# Redesigning a minibinder against the ferric uptake regulation protein

The target is the ferric uptake regulation protein: MTQTDLLDRATRHLVARNIRLTKARRLVLEALTHTPGPRSVAELDAVMGRKVPVSSLYRTLLSLETAELVAKYRDTEGIARYELAESVTGEHHHHFICTECGLTDDVAIPSELESAISRLIDSLADTGSYNITGHRLELEGICAACQAKH

The starting binder is: MSEAERIVERIVERLLEILEKTPSVKEKIGLVSDTRDFIYRLAAKMPPETKAKLYRYVSFLSAILYRLELEAMEQRRRRERQ

Backbone model:
């Protein structure tokens, strides 16, 4: 899927929710399409060349998250990281998080494992105890760069 | 000043007091983030004048959140240098 296609899908999602595509929202969505993997506000601010004031960047990300265009994750230090939501990309992602430097990468999970998780979710839903709307697997450890510094 | 604005002002004042007693930067980030998110959602239900006033608190808390996240990143970097 092209970056232009992702922006078009995100824009249609905003229109469907009657949410205006402000310049700040467009710039943030563009940055997320060009920057793979979850990014902190500090990383986005740097990539965007500081075109959006940081306080506006936080508010914009909150509005995009509320609109379900952006997914938010917290690393082991509690720092929020953002990426385009699955509803926009059509992709379900799992993450590795380096506990030393905060590096966050998408990781591939075998399709058989995803199928097993789906079967567990279906089984729990059949009990009637839960309305399960998603799952997330996060791996924590030390990235190659941090390991090399030892 | 509207009732919502008075309530939010007290919430933010209490939050700031709690932050002074909270040693963990991670816990502070969570508290500020949750409070900001609540105020944002509350503001969405308000008339435009009140909404604009509540967004000032959202912006204020966002600035605090940024400083806390920078502090968390610095603490991580110090551990890397150890």
């Amino acid at each position: 899927m092209t970056q232009t296609d992702l922006l078009d899908r995100a824009t249609r999602h905003l229109v469907a929710r009657n949410i205006r595509l402000t310049k700040a929202r467009r710039l943030v969505l563009e940055a997320l399409t060009h920057t793979p993997g979850p990014r902190s506000v500090a990383e986005l601010d740097a990539v965007m060349g500081r075109k959006v004031p940081v306080s506006s960047l936080y508010r914009t990300l909150l509005s995009l998250e509320t609109a379900e265009l952006v997914a938010k994750y917290r690393d082991t230090e509690g720092i929020a990281r953002y990426e385009l939501a699955e509803s926009v990309t059509g992709e379900h992602h799992h993450h590795f998080i380096c506990t030393e430097c905060g590096l966050t990468d998408d990781v591939a999970i075998p399709s058989e494992l995803e199928s097993a998780i789906s079967r567990l979710i279906d089984s729990l839903a059949d009990t009637g105890s839960y309305n399960i709307t998603g799952h997330r697997l996060e791996l924590e450890g030390i990235c190659a760069a941090c390991q090399a510094k030892h | 000043m509207s009732e919502a604005e008075r309530i939010v002002e007290r919430i933010v004042e209490r939050l700031l007091e709690i932050l002074e007693k909270t040693p963990s930067v991670k816990e502070k980030i969570g508290l500020v983030s949750d409070t900001r998110d609540f105020i944002y959602r509350l503001a969405a239900k308000m008339p435009p004048e009140t909404k604009a006033k509540l967004y000032r608190y959202v912006s204020f808390l966002s600035a605090i959140l940024y400083r806390l996240e920078l502090e968390a990143m610095e603490q991580r970097r110090r551990r890397e240098r150890q």

All structures and outcomes here come from computed predictions, not from measurements.

## Step 1: Y66I and E80R

On binder helix 3, Y66 rests against target V54 and Y58, while E80 touches E100, hydrogen-bonds to the C101 backbone and pairs with K149. The variant is predicted to bind less strongly than its parent, the starting design, which stays. I66 keeps the old contacts and adds target S55, but R80 loses the hydrogen bond and sits near the like-charged K149. Either repulsion or the missing ring could be responsible.

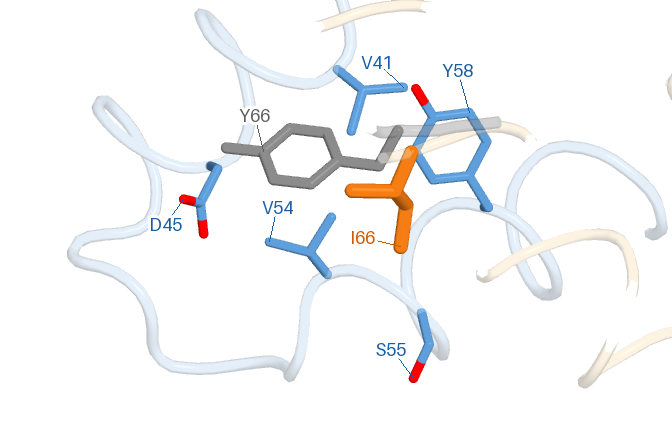
Y66I beside target V54, S55 and Y58, with the old side chain gray, the new one orange and target residues blue. These views use one predicted model apiece and draw its polar contacts as dashes; some don't hold up in repeat predictions, and the text doesn't count them.

## Step 2: S59D, Y66F and R76F

Binder S59 hydrogen-bonds to target R59, Y66 lies on V54 and Y58, and R76 pairs with D75 close to the positive R81. Here predicted binding is stronger, and the variant becomes the parent. D59 forms a salt bridge with target R59, F66 also reaches V41 and A42, and F76 lies against E77, E100, C101 and G102. Better charge matching and nonpolar packing probably help, though the contributions cannot be separated.

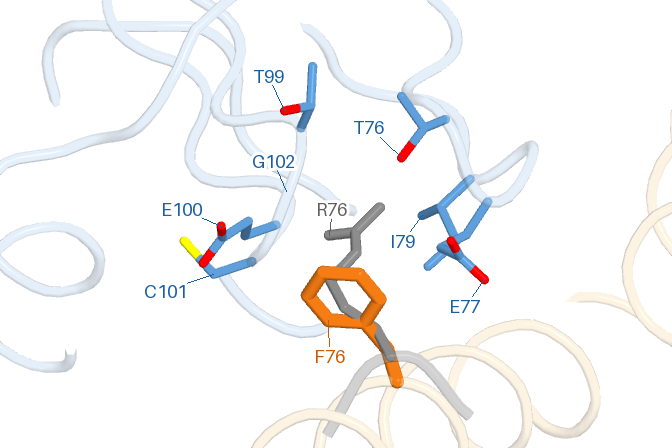
R76F among target E77, E100, C101 and G102.

## Step 3: F66V, M73I and F76Y

Binder F66 covers target V41, A42, V54 and Y58, M73 touches I79, and F76 meets the loops around E77 and C101. Applied to the parent, these changes strongly disfavor predicted binding. No reliable complex emerges, so I can only suggest that valine is too short to replace the ring.

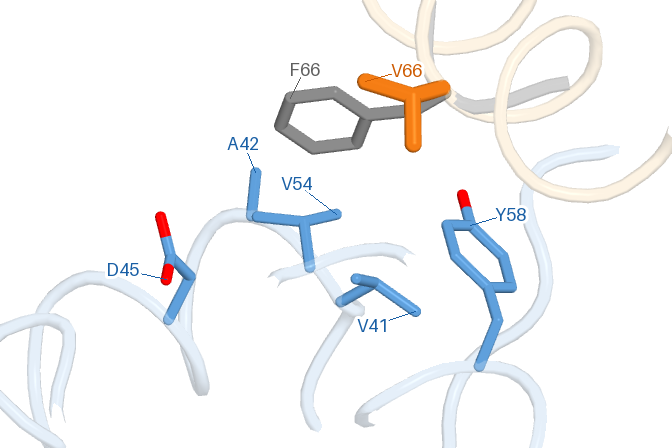
F66V with target V41, A42, V54 and Y58.

## Step 4: Y55E and M73N

Binder Y55 leans on target R59, and M73 on I79. With both replaced, binding is expected to stay about level, and the parent is kept. E55 finds no lasting partner and N73 only grazes I79, which suggests that neither original contact contributes much.

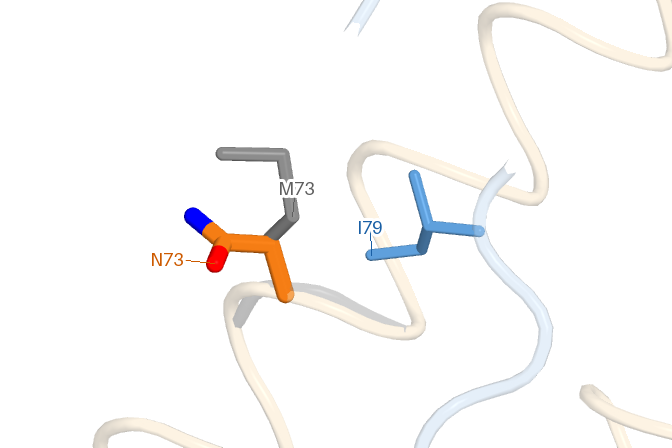
M73N beside target I79, with the old binder laid onto the new pose.

## Step 5: A63N and E80N

Binder A63 has no steady contact, and E80 now only brushes target E100 and C101. This variant is predicted to bind more strongly and becomes the parent. N63 skims target V54 and S55, while N80 hydrogen-bonds to the T99 backbone. That bond is a plausible source of the gain, but neither change is tested alone.

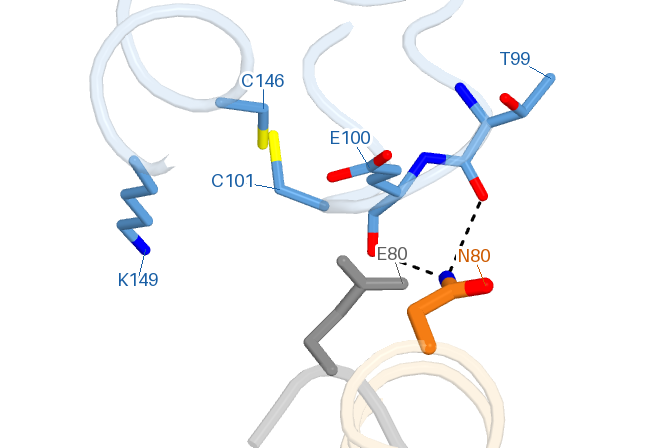
E80N near target T99, E100, C101 and K149.

## Step 6: K26H and D37S

On binder helix 2, K26 hydrogen-bonds to the target T76 backbone and touches E77 and G78, while D37 pairs with K72. Computed binding is far weaker than the parent's. H26 bonds to the E77 backbone instead, and S37 hardly reaches target L62. Losing the salt bridge may contribute, as may the altered hold on the loop.

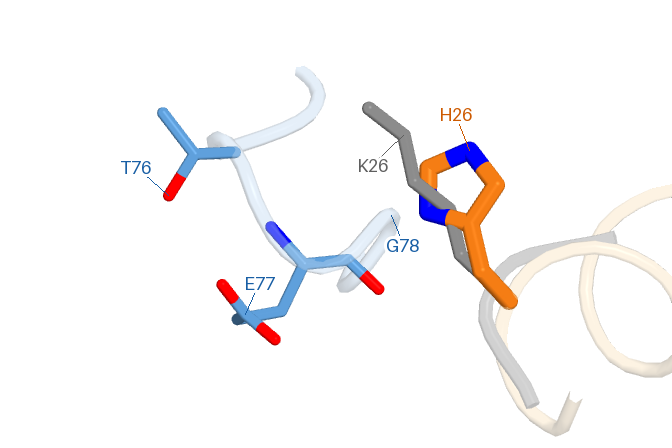
K26H against target T76, E77 and G78.

## Step 7: F66L and N80H

Binder F66 spans the target patch of V41, A42, V54 and Y58, and N80 holds the T99 backbone. Together the changes heavily disfavor modelled binding. L66 retains only A42 and V54, and H80 has no stable contact, so both packing and hydrogen bonding probably suffer.

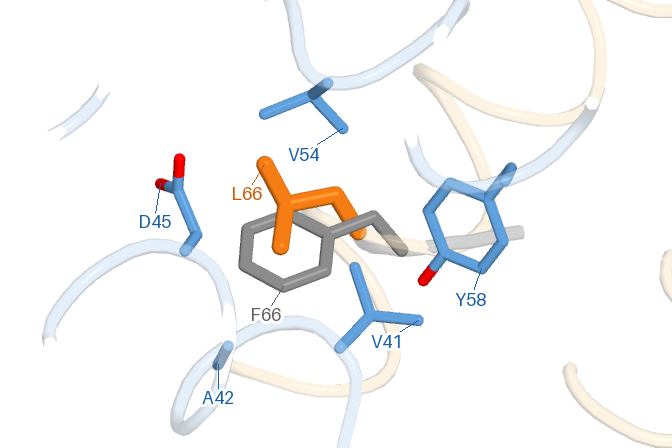
F66L facing target V41, A42, V54 and Y58.

## Step 8: R36Y, Y55T and E69P

Binder R36 touches target L62, Y55 touches R59, and E69 hydrogen-bonds to Y58 and the A80 backbone. Binding is expected to fall sharply. Y36 adds contact with target Y58 and T55 still meets R59, but P69 merely rests on I79. Proline is the likeliest culprit, since it removes those hydrogen bonds and tends to distort helices.

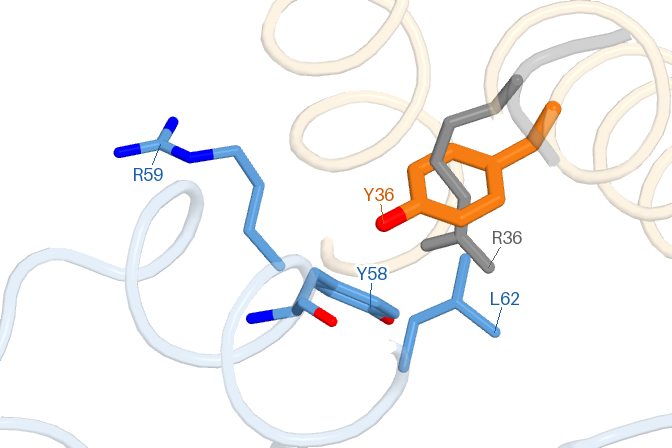
R36Y beside target Y58, R59 and L62.

## Step 9: D59L and E69Y

Binder D59 pairs with target R59, and E69 links Y58 to the A80 backbone. The variant is predicted to bind far less strongly than the parent. Its placement is too uncertain to read contacts, but removing both carboxylates plausibly strips helix 3 of important polar anchors.

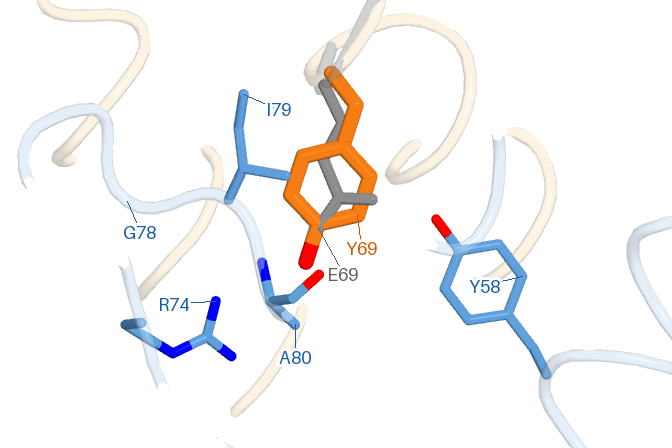
E69Y near target Y58, I79 and A80, with the variant laid onto the parent's pose.

## Step 10: K26I, Y40V and D59L

Binder K26 holds the target T76 backbone, Y40 lies on L62 and S63, and D59 pairs with R59. Predicted binding is much weaker, with no dependable docked arrangement. Aliphatic side chains cannot replace the polar bonds, which may explain the loss. D59L recurs here, but again with other changes.

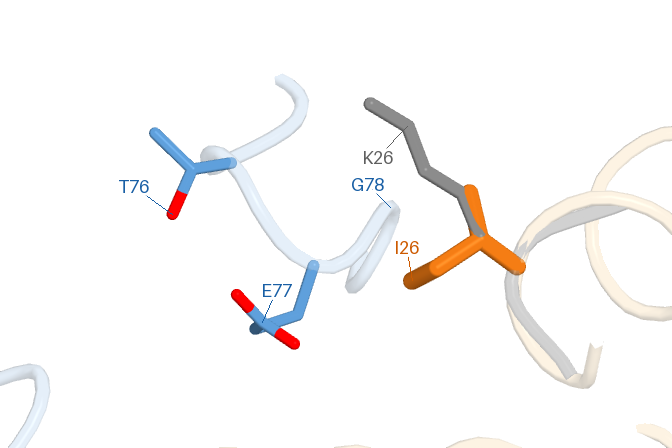
K26I near target T76, E77 and G78, with the variant superposed on the parent's pose.

## Step 11: R36E, F76L and R79K

Binder R36 sits on target L62 near K72, F76 touches E77, T99 and G102, and R79 pairs with E77. These changes are roughly neutral for predicted binding, so the parent stays. E36 keeps L62, L76 meets E77, E100 and C101, and K79 disengages. Binder D37 also loses its bridge to K72. These salt bridges may be dispensable, or relief of repulsion at binder position 36 may offset their loss.

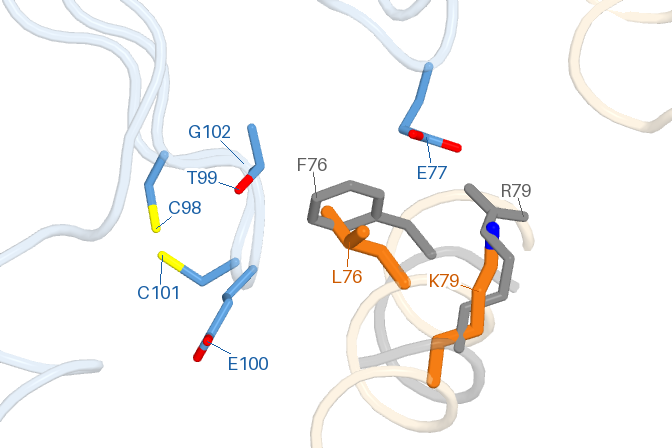
F76L and R79K with target E77 and the stretch from C98 to G102.

## Step 12: D37S, D59P and F66V

Binder D37 and D59 pair with target K72 and R59 respectively, and F66 covers the nonpolar patch. Binding is expected to drop steeply, and the binder cannot be placed with confidence. Lost charges, a proline within a helix and a smaller side chain on the patch could all contribute.

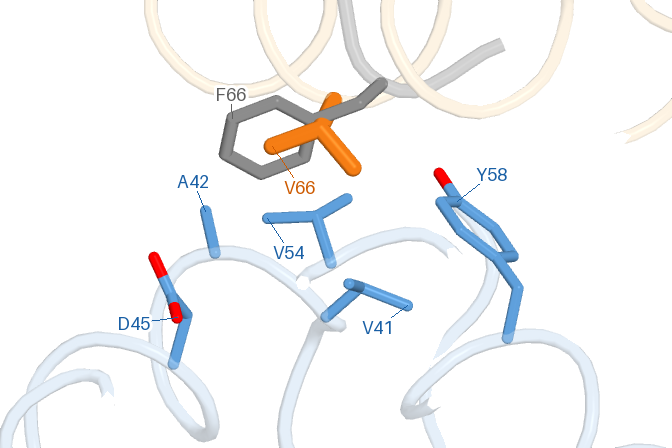
F66V beside target V41, A42, D45, V54 and Y58.

## Step 13: F66Y and M73Y

Binder F66 sits on the same patch, and M73 touches target I79. The variant is predicted to bind about as strongly as the parent, which is retained. Y66 keeps all of phenylalanine's contacts, and Y73 hydrogen-bonds to the target C101 backbone. Either ring seems acceptable at 66, which cautions against crediting step 2 to Y66F alone.

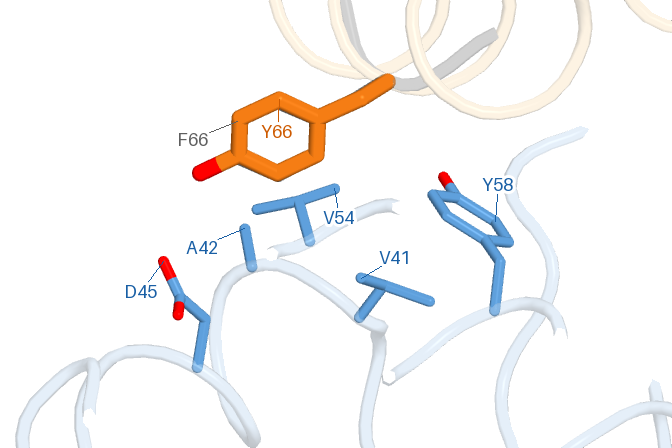
F66Y against target V41, A42, V54 and Y58.

## Step 14: S62D and N80E

Binder S62 lies against target Y58, and N80 bonds to the T99 backbone. Modelled binding is far weaker than the parent's. D62 still touches Y58, E80 has no steady partner, and binder R36 and Y55 lose their packing. Since earlier parents carry E80, the size of the drop may partly reflect the cost of burying a charge against Y58.

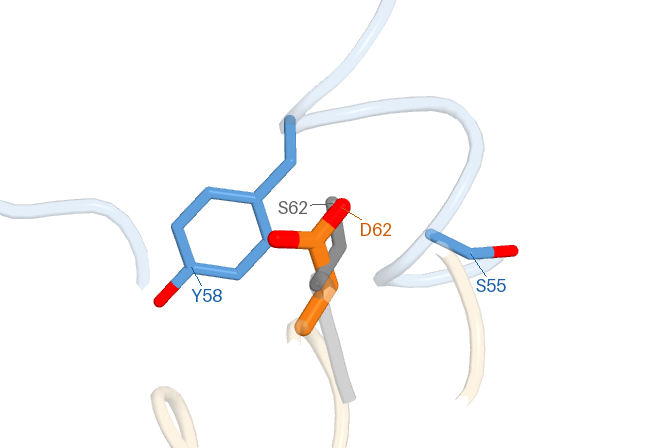
S62D next to target S55 and Y58.

## Step 15: Y55W and F66R

Binder Y55 contacts target R59, and F66 occupies the nonpolar patch. Replacing them strongly disfavors computed binding. W55 scarcely meets R59, while R66 keeps target V54 and Y58 but loses V41 and A42. A charged group probably suits this greasy surface poorly.

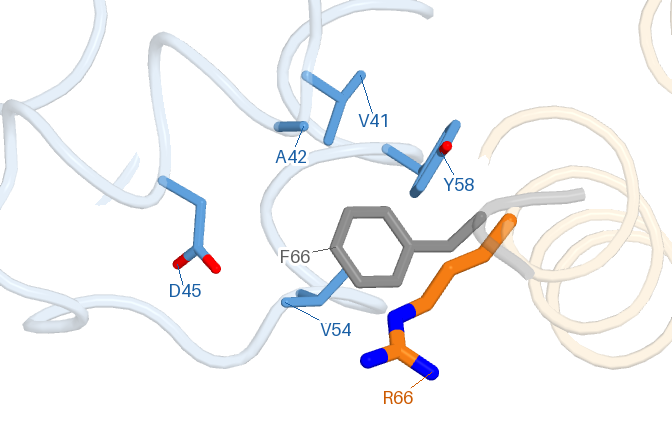
F66R with target V41, A42, D45, V54 and Y58.

## Step 16: S62E, E69K and F76E

Binder S62 and E69 both engage target Y58, and F76 rests on E77, T99 and G102. Binding is expected to decrease greatly, and no trustworthy complex results. On chemical grounds, K69 cannot accept hydrogen bonds as glutamate does, and E76 might repel target E77.

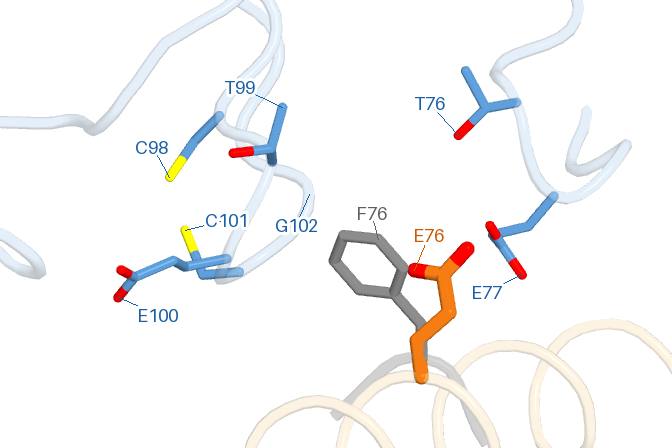
F76E near target E77, T99 and E100, with the variant laid onto the parent's pose.

## Step 17: F66E and F76R

Binder F66 covers the target's helical patch, and F76 its loops at E77 and T99. The variant is predicted to bind less strongly than the parent. E66 loses target V41 and A42, while R76 regains the D75 salt bridge, again near R81. Reduced nonpolar packing is a likely cost, though the contacts do not clearly explain why this drop is milder than that in step 15.

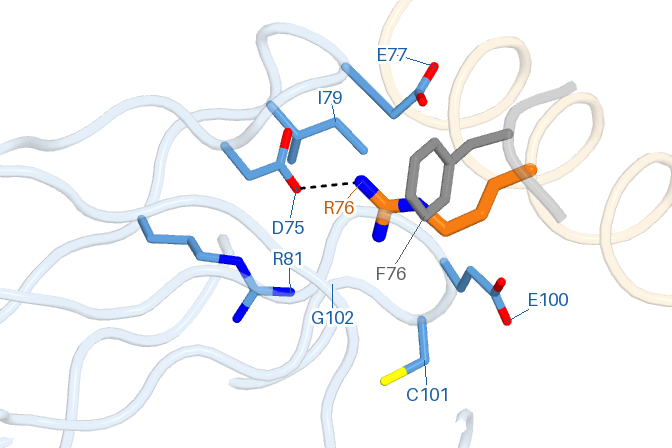
F76R among target D75, E77, R81, E100 and C101.

## Step 18: D59S and F66M

Binder D59 touches target S55 and pairs with R59, while F66 reaches from V41 to Y58. Predicted binding is far weaker. S59 touches R59 without a salt bridge, and M66 holds only V54 and Y58. This gives up contacts gained in step 2, which probably accounts for the decline.

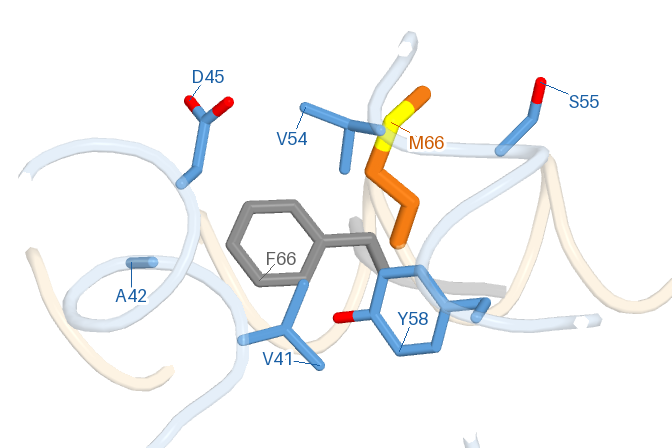
F66M beside target V41, A42, V54, S55 and Y58.

## Step 19: F66I and A72Q

Binder F66 lies across the patch that includes target Y58, and A72 touches I79. The pair of changes strongly disfavors predicted binding. I66 loses Y58, and binder E69 loses its bond to the target A80 backbone. Q72 adds hydrogen bonds to target E77, but these apparently cannot compensate.

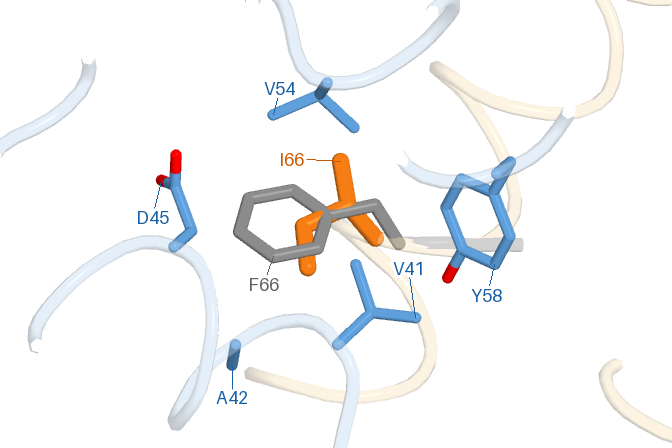
F66I facing target V41, A42, V54 and Y58.

## The final design: S59D, A63N, Y66F, R76F and E80N

The best design is the parent made in step 5, which also carries the changes from step 2. It is predicted to bind far better than the start, with a confidently modelled interface.

Its sequence is: MSEAERIVERIVERLLEILEKTPSVKEKIGLVSDTRDFIYRLAAKMPPETKAKLYRYVDFLSNILFRLELEAMEQFRRRNRQ

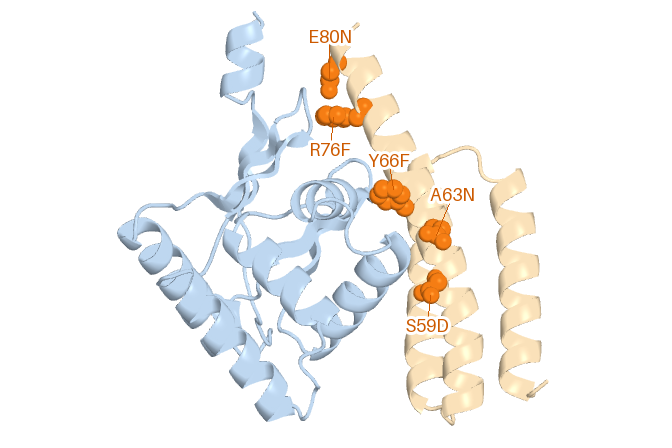
The whole final complex, with the target pale blue, the binder pale orange and side chains that differ from the start as orange spheres.

## What this target wants from a binder

The predictions favor an aromatic ring, phenylalanine or tyrosine, at binder position 66, spanning target V41, A42, V54 and Y58. Along the same helix they favor an acid at 59 for target R59, glutamate at 69 for Y58 and the A80 backbone, a hydrophobic residue such as phenylalanine or leucine at 76, and asparagine at 80 for the T99 backbone, adopted together with binder N63. On helix 2, they support keeping K26, D37 and Y40. Binder positions 55, 73 and 79 look more tolerant.

The predictions disfavor designs with aliphatic or charged residues at binder position 66, acids at 62, prolines in helix 3, or no carboxylate at 59 or 69. Every step combines changes, so each preference remains an inference about predicted binding.